Client: My target is a methylated-DNA-[protein]-cysteine S-methyltransferase DNA binding domain-containing protein from Bacteroidota: MIPRNPTEAQRNFFQEVHEVVRLVPAGRVTTYGAIAHYLGARHGARMVGWAMMAAHTADGYVPAHRVINRNGQLTGRLHFATPTAMQEALEAEGVRVIEDEVQEFKRLFWDPTAELE

My starting nanobody, numbered sequentially rather than by an antibody scheme, is: EVQLVESGGGLVQAGGSLRLSCAASGFIFSRRQMYWYRQAPGKQRVVVASISLIKYTSYSNSVKGRFTISRDNAKNTVYLQMNSLKPEDTAVYYCARLNYGDDTVTFHWGQGTQVTVSS

The predicted pose of the binder on its target:
């Protein structure tokens, strides 16, 4: 549940998450936990989830559709404009989704710790 | 142990310039967004500038065009170049980074460096 009145530290954390997400290439996906690990928030996957809810009202584009859970599931889909919008955005980038699960997840996974230097 | 150590503050006449430095240690500096905040006497600590891991910058409206934040990842240092200083810029300036706990986020602050701008 996203806080109604995030603290300034929370708002800055959301911005840090959004900047990492903007670097995820089209056709690739990453996870809440991978973003959290990269930022040094070791147990912060839930907080990354809050940041992704905020991405839909963020200043500037955030490709929120590229962030999924560790099992490849589109758990964030209900925060998009329609129930299918997240899947549609992924499919437009060549990512197959069946029953809210990204197909070929291991191949498409983009780990910011491995990818950013 | 995360450490942020500010330096470069001092007394300067209005219209003058100062360059603040913040030496960082105890974490992977190049992967972190860094912040400058300031606290004027009797006021709340407020953001001045930030610089992201990919070097995007943001500034408060009161300092845009006068202050420049930068970073040197090889030296683990973030800088604040302050030009066209005004008496209103008088404050303790703090370098900052986010800290993460269990479902919480807070700031880690340096000790601060005093900047005093005389008219």
């Amino acid at each position: 549940m996203i806080p109604r009145n995030p603290t300034e530290a929370q708002r800055n954390f959301f911005q840090e998450v959004h900047e990492v997400v903007r670097l995820v290439p089209a056709g690739r996906v990453t996870t809440y936990g991978a973003i959290a690990h990269y930022l040094g928030a070791r147990h912060g996957a839930r907080m990354v989830g809050w940041a992704m809810m905020a991405a839909h009202t963020a200043d500037g584009y955030v490709p929120a559709h590229r962030v999924i859970n560790r099992n490849g599931q589109l758990t964030g889909r209900l925060h998009f404009a329609t129930p299918t919008a997240m899947q549609e955005a992924l499919e437009a980038e060549g990512v197959r989704v069946i029953e809210d699960e990204v197909q070929e997840f291991k191949r498409l996974f983009w780990d910011p710790t491995a990818e950013l230097e | 142990e995360v450490q942020l150590v500010e330096s470069g503050g001092g007394l300067v006449q209005a219209g003058g310039s100062l360059r603040l430095s913040c030496a960082a240690s105890g974490f992977i500096f190049s992967r972190r967004q860094m912040y400058w905040y300031r606290q004027a006497p009797g006021k709340q600590r407020v953001v001045v500038a930030s610089i992201s891991l990919i070097k995007y910058t943001s500034y408060s409206n009161s300092v845009k065009g006068r202050f420049t934040i930068s970073r040197d990842n090889a030296k683990n240092t973030v800088y604040l170049q302050m030009n066209s200083l005004k008496p209103e810029d008088t404050a303790v300036y703090y370098c900052a980074r986010l800290n993460y706990g269990d479902d919480t986020v807070t700031f880690h602050w340096g000790q601060g460096t005093q900047v005093t701008v005389s008219s």

Where do they meet?

Consultant: Mostly on the target's helices. The binder's CDR3 loop covers target Ala9 and Phe13 and reaches Arg46, CDR1 faces target Asn12, Glu16 and Tyr38, and CDR2 lies near target Leu23. All structures and outcomes here are computed predictions, with nothing measured experimentally. Each variant is compared with the template, meaning the best design so far.

Client: Take Y35S+L53I. Binder Tyr35 in CDR1 hydrogen-bonds to target Asn12 and Glu16, while Leu53 in CDR2 rests against target Tyr38.

Consultant: That variant underperforms badly in silico, and no reliable complex emerges. Serine probably cannot fill the tyrosine's space, but either edit could be responsible.

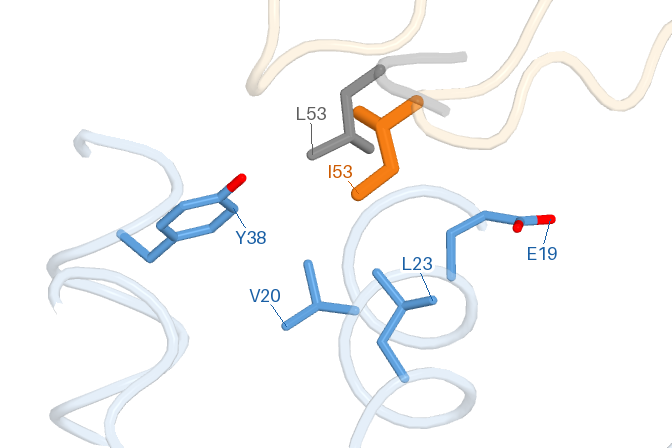
L53I is shown with the old side chain gray, the new one orange, and target Glu19, Val20, Leu23 and Tyr38 blue. Throughout, dashed lines are the polar contacts of just the one model drawn; the description keeps to bonds found in a majority of the models.

Client: What about D103W+V105L in CDR3? Binder Asp103 forms a salt bridge with target Arg46 and touches Trp50; binder Val105 sits against target Ala9, Gln10 and Phe13.

Consultant: It is far inferior by the score, with no dependable placement. Losing the charge pair and adding bulk are both plausible costs.

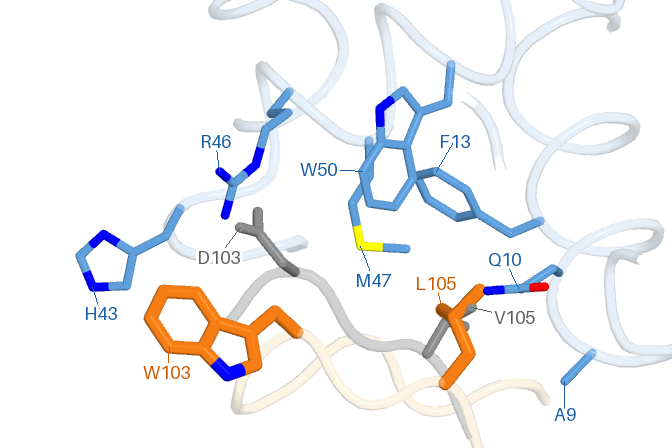
D103W+V105L appears with target Ala9, Phe13, Arg46 and Trp50.

Client: And Y35V+Y56H? Binder Tyr35 has its bonds to target Asn12 and Glu16, whereas Tyr56 in CDR2 only grazes target Glu19.

Consultant: This pair underperforms heavily in silico, and its position on the target is uncertain. I suspect the loss of Tyr35, the more involved residue, though the edits are not separated.

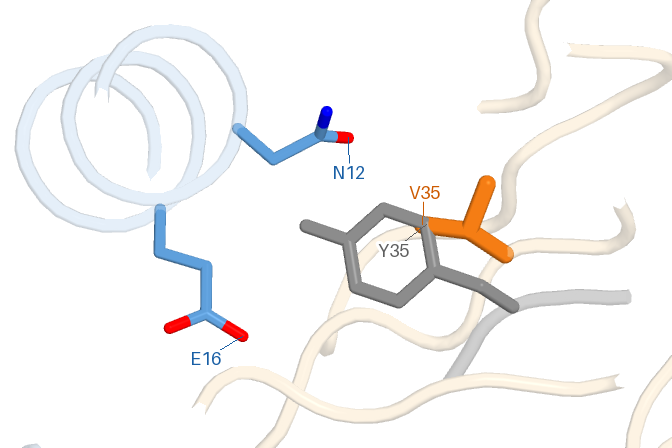
Y35V is drawn beside target Asn12 and Glu16.

Client: D103P+V105T changes the binder residues that pair with target Arg46 and cover target Ala9, Gln10 and Phe13. How does it fare?

Consultant: By the score it is greatly inferior, leaving no trustworthy contacts to read. Proline removes the charge and restricts the backbone, while threonine puts a hydroxyl on a largely nonpolar patch. Either might unsettle CDR3.

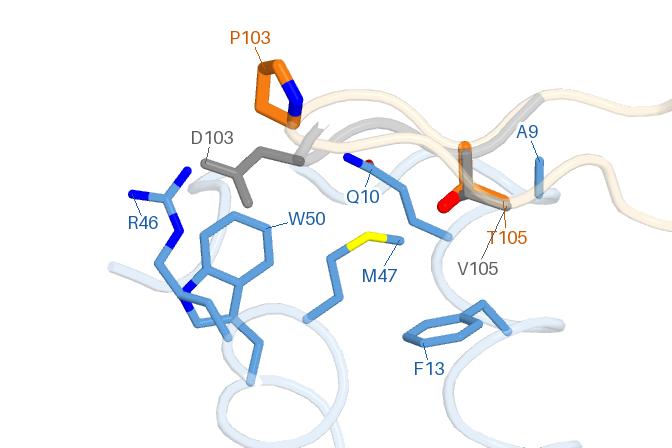
D103P+V105T is shown among target Gln10, Phe13, Arg46 and Met47.

Client: Consider S52Y+V105W. Ser52 in CDR2 lightly brushes target Glu19, and binder Val105 lies on the patch around target Phe13.

Consultant: In silico it underperforms by a wide margin, without a credible pose. Both edits replace small side chains with large rings, so crowding is a reasonable guess.

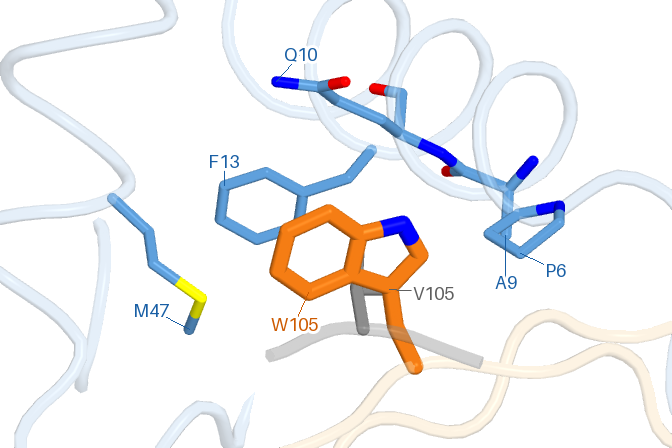
V105W appears with target Pro6, Ala9, Gln10, Phe13 and Met47.

Client: What does V105K do alone, replacing the valine against target Ala9, Gln10 and Phe13?

Consultant: It is far inferior by the score, and the binder cannot be placed reliably. Here position 105 alone accounts for the drop. A long, charged lysine probably pays too much for shedding water against this surface.

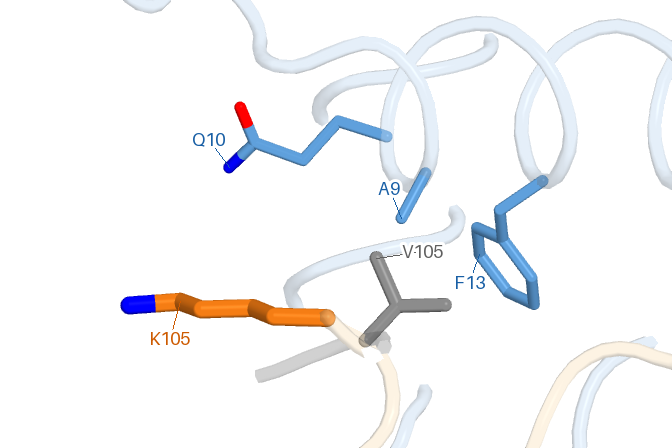
V105K is drawn with target Ala9, Gln10 and Phe13.

Client: And Y35D, at the binder tyrosine that leans on target Asn12 and bonds to it and Glu16?

Consultant: The variant underperforms in silico and has no convincing pose. Aspartate lacks the ring's reach and packing surface, and its charge may be repelled by target Glu16.

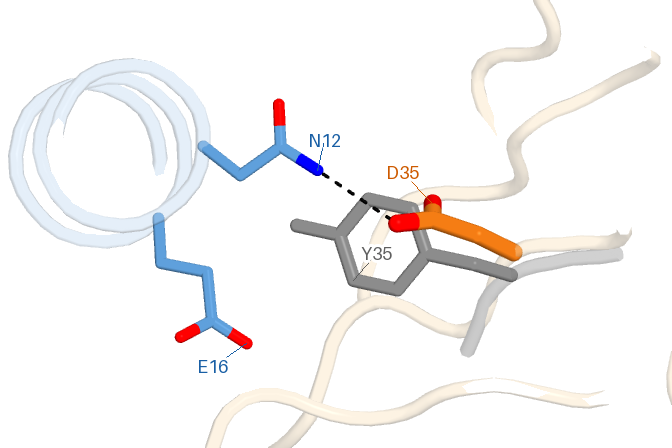
Y35D is shown next to target Asn12 and Glu16.

Client: How about R32F+F107K? Arg32 in CDR1 makes faint contact with target Glu16 and Leu39; Phe107 in CDR3 lies against target Glu8 and Ala9.

Consultant: That combination is much inferior by the score, with its geometry unresolved. It removes a positive charge near an acidic residue and takes a ring off the helix, and both could matter.

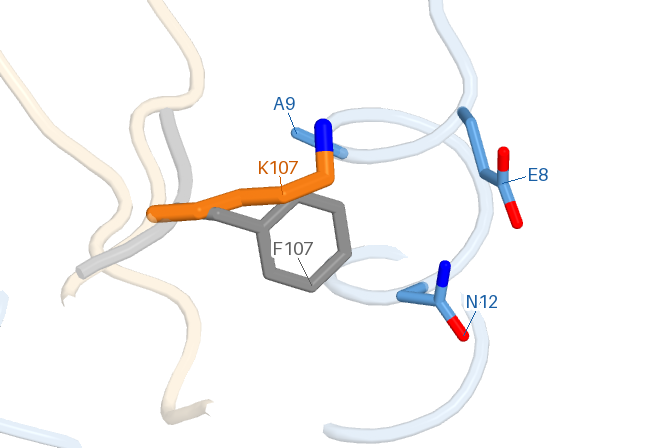
F107K, with the variant laid onto the template's pose, appears by target Glu8, Ala9 and Asn12.

Client: What happens with Q33D? Binder Gln33 in CDR1 rests against target Glu16.

Consultant: That variant underperforms sharply in silico, with no reliable pose. A shorter, acidic side chain beside target Glu16 probably brings repulsion.

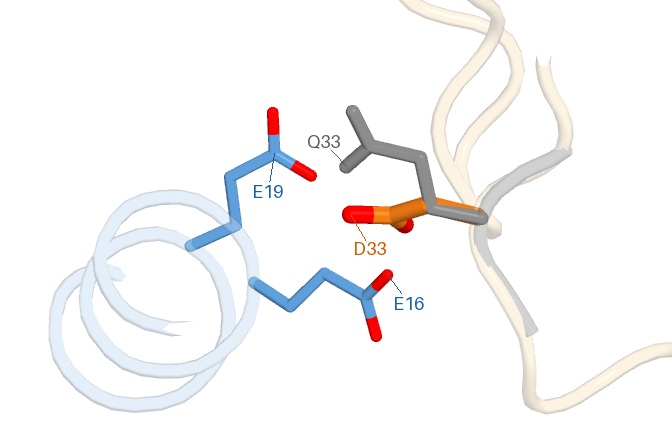
Q33D, with the variant laid onto the template's pose, is shown with target Glu16 and Glu19.

Client: Then F107K by itself, changing only the binder ring that lies against target Glu8 and Ala9?

Consultant: By the score it is inferior to the template, which is still the starting design. The drop is less severe than with R32F+F107K, which suggests R32F adds a cost in that pair. Binder Lys107 forms a salt bridge with target Glu8 and still touches Ala9. Apparently that bridge does not repay the loss of aromatic packing, perhaps because water competes for both charges.

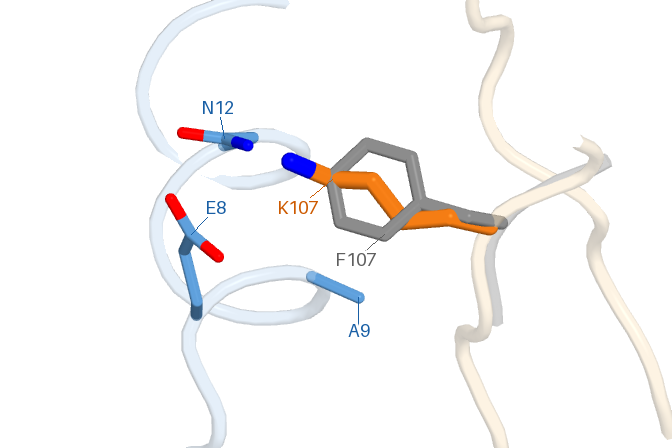
F107K is drawn beside target Glu8, Ala9 and Asn12.

Client: And F107R, replacing that same ring beside target Glu8 and Ala9?

Consultant: Arginine also underperforms in silico. It keeps contact with target Ala9, but binder framework residue Tyr37 loses its hydrogen bond and packing with target Glu8. A nearby acid does not seem enough to make this a good position for a positive charge.

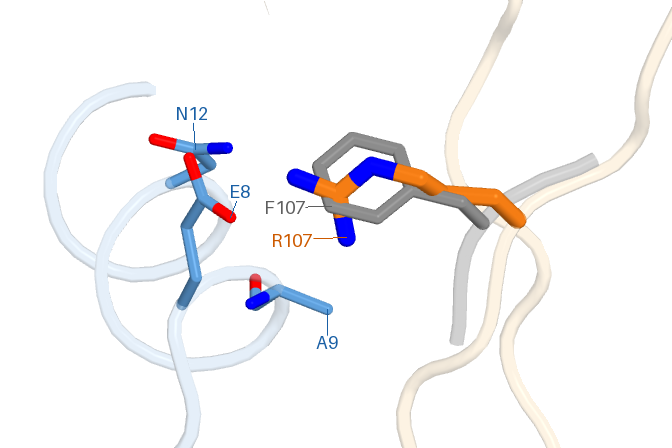
F107R appears with target Glu8, Ala9 and Asn12.

Client: What about Y100F? Tyr100 in CDR3 sits among target Phe13, Leu39, Gly40 and Ala41 and hydrogen-bonds to Glu16.

Consultant: It outperforms the template in silico and takes its place. Binder Phe100 touches target Phe13, Gly40, Ala41 and Met47, without the bond to Glu16. This mostly hydrophobic pocket probably suits a ring with no hydroxyl to accommodate.

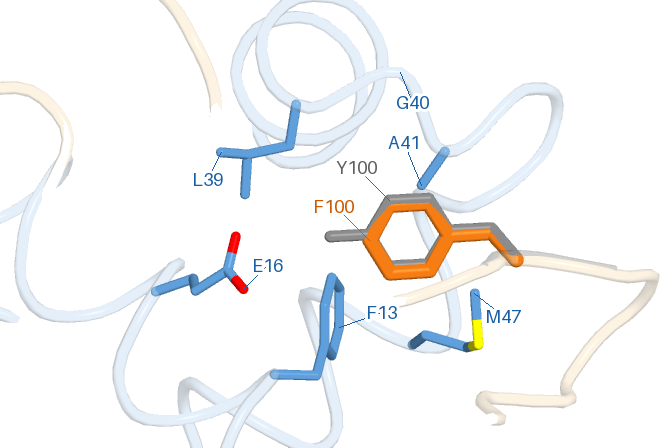
Y100F is shown among target Phe13, Glu16, Leu39, Ala41 and Met47.

Client: Next is V105I. Binder Val105 now touches target Met47 as well as Ala9, Gln10 and Phe13.

Consultant: The two are about level by the score, so valine stays. Isoleucine meets the same residues, suggesting that another branched hydrophobic side chain fits but the extra carbon adds little.

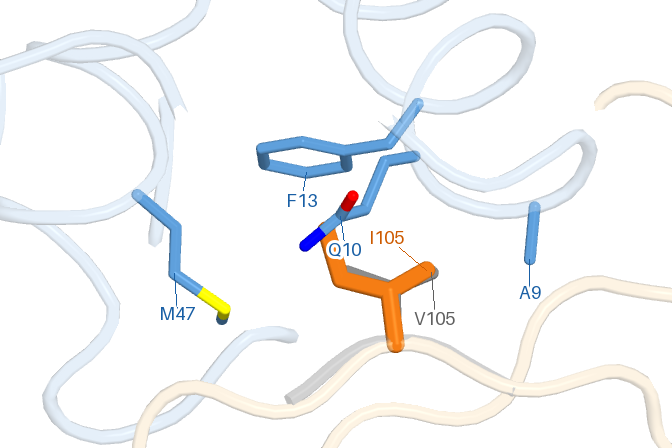
V105I is drawn with target Ala9, Gln10, Phe13 and Met47.

Client: And Y35T? In this template, binder Tyr35 leans on target Asn12 and bonds to Glu16.

Consultant: It is far inferior by the score, with no dependable complex. Every smaller replacement here belongs to a losing variant, so the ring's reach probably matters.

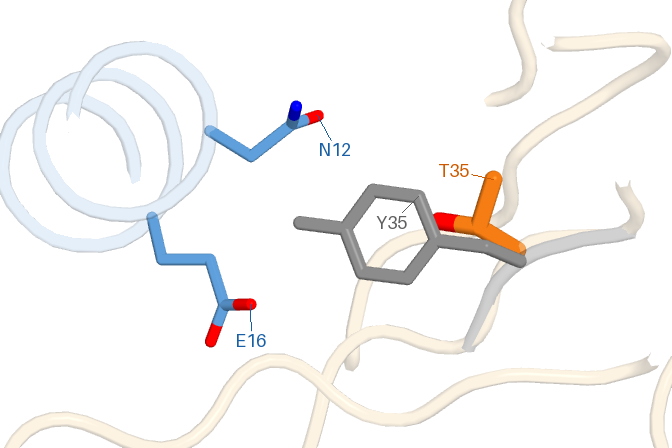
Y35T, with the variant laid onto the template's pose, appears by target Asn12 and Glu16.

Client: How does L98M fare? Leu98 in CDR3 nestles against target Ala9, Asn12, Phe13 and Glu16.

Consultant: In silico it underperforms severely, and there are no reliable contacts to explain why. Methionine is also hydrophobic, so leucine's branched shape may be what counts.

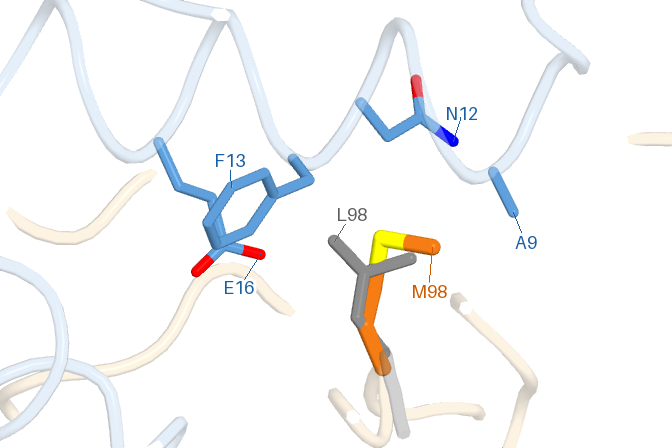
L98M is shown with target Ala9, Asn12, Phe13 and Glu16.

Client: What about F107W? Binder Phe107 currently touches target Glu8, Ala9 and Asn12.

Consultant: This variant is superior by the score and becomes the template, carrying Phe100 along. Binder Trp107 lies against target Ala9 and Asn12, where its broader ring may cover the helix better. Elsewhere, binder Arg31 bonds to the backbone of target Tyr38, binder Arg32 meets target Leu39, and the backbone of binder Gln33 bonds to target Glu16. Binder Tyr35 and Leu98 give up their bond and packing, respectively, with Glu16, and binder Phe100 leaves target Gly40. The gain may therefore reflect a wider resettling.

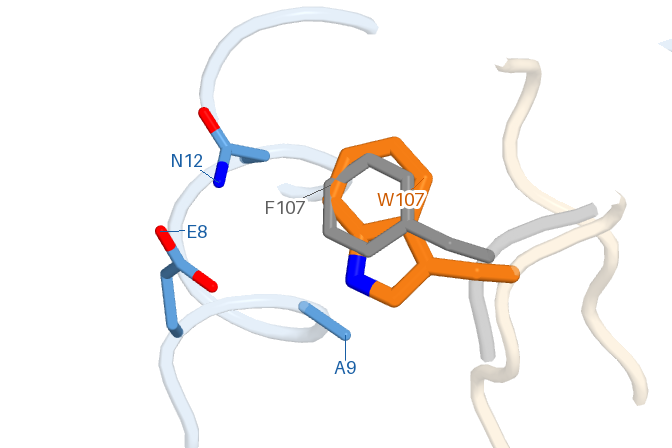
F107W is drawn beside target Glu8, Ala9 and Asn12.

Client: Consider F100Y+V105I. Binder Phe100 now contacts target Phe13, Ala36, Leu39, Ala41 and Gly44, while binder Val105 covers target Ala9, Gln10, Phe13 and Met47.

Consultant: The pair greatly underperforms in silico. Ile105 keeps the valine's contacts. Tyr100 bonds to target Glu16, as does binder Tyr35, but binder Arg32 loses a salt bridge to that glutamate. Binder Arg31 and Arg32 also lose their bonds to the target backbone. The added hydroxyl may be disturbing CDR1.

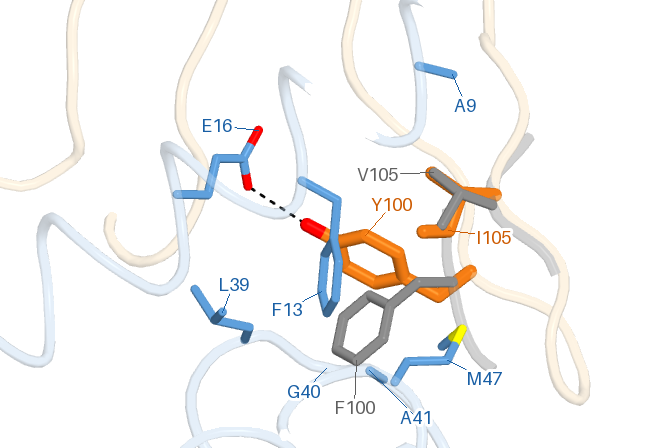
F100Y+V105I appears among target Ala9, Phe13, Glu16, Leu39 and Met47.

Client: And F100Y alone, in that pocket between target Phe13 and Leu39?

Consultant: It is far inferior by the score, so this edit suffices for the loss. Binder Tyr100 bonds to target Glu16 but leaves Ala36 and Gly44, and the binder arginines again lose their bonds to the target backbone. Satisfying the hydroxyl probably pulls the ring from a better seat.

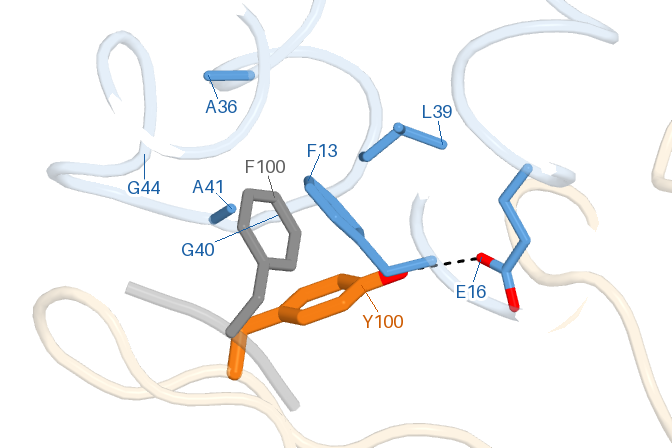
F100Y is shown with target Phe13, Glu16, Ala36, Leu39 and Gly44.

Client: What about L53F+I54L in CDR2? Binder Leu53 touches target Val20 and Tyr38, and binder Ile54 touches target Leu23.

Consultant: It outperforms the template in silico, and both edits are kept. Phe53 spreads over target Glu19, Val20 and Leu23, Leu54 meets target Glu19 and Leu23, and binder Ser52 gains a hydrogen bond to that glutamate. Fuller coverage of the helix is a likely reason, though neither edit can be credited alone.

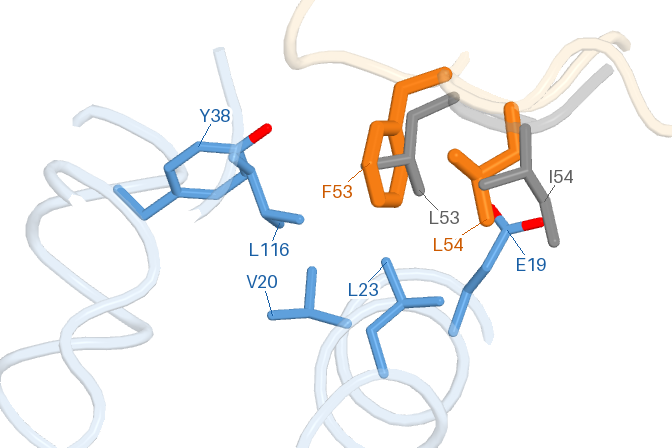
L53F+I54L is drawn with target Glu19, Val20, Leu23, Tyr38 and Leu116.

Client: Which design ranks highest overall?

Consultant: The one carrying L53F+I54L+Y100F+F107W. It is far superior to the start by the score, with a confidently predicted interface: EVQLVESGGGLVQAGGSLRLSCAASGFIFSRRQMYWYRQAPGKQRVVVASISFLKYTSYSNSVKGRFTISRDNAKNTVYLQMNSLKPEDTAVYYCARLNFGDDTVTWHWGQGTQVTVSS

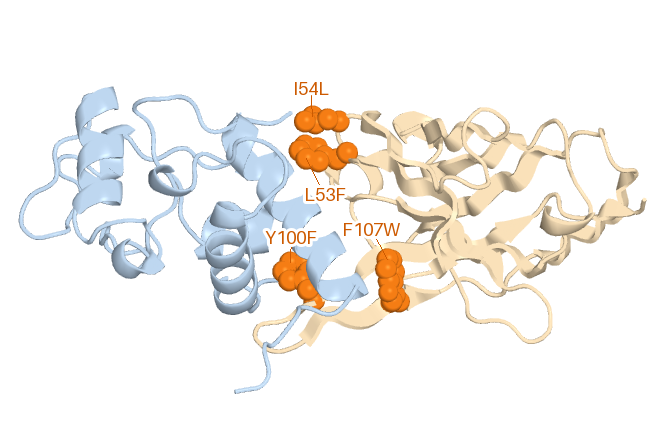
The whole final complex shows the target pale blue, the binder pale orange, and side chains that differ from the start as orange spheres.

Client: So what does this target want from a binder?

Consultant: The predictions favor a closely fitted hydrophobic CDR3 around target Ala9 and Phe13: leucine at 98, phenylalanine at 100, valine or isoleucine at 105, and tryptophan at 107. They also favor binder Tyr35 against target Asn12, and binder Phe53 with Leu54 near target Leu23. Polar contacts border this core, with binder Arg32 and Gln33 meeting target Glu16 and binder Asp103 pairing with target Arg46, although neither charged binder residue is varied alone.

The predictions disfavor small side chains at binder position 35, acids facing target Glu16, positive charges at 105 or 107, methionine at 98 and a hydroxyl on the ring at 100. In these models, an added hydrogen bond or salt bridge is no gain when it costs good packing.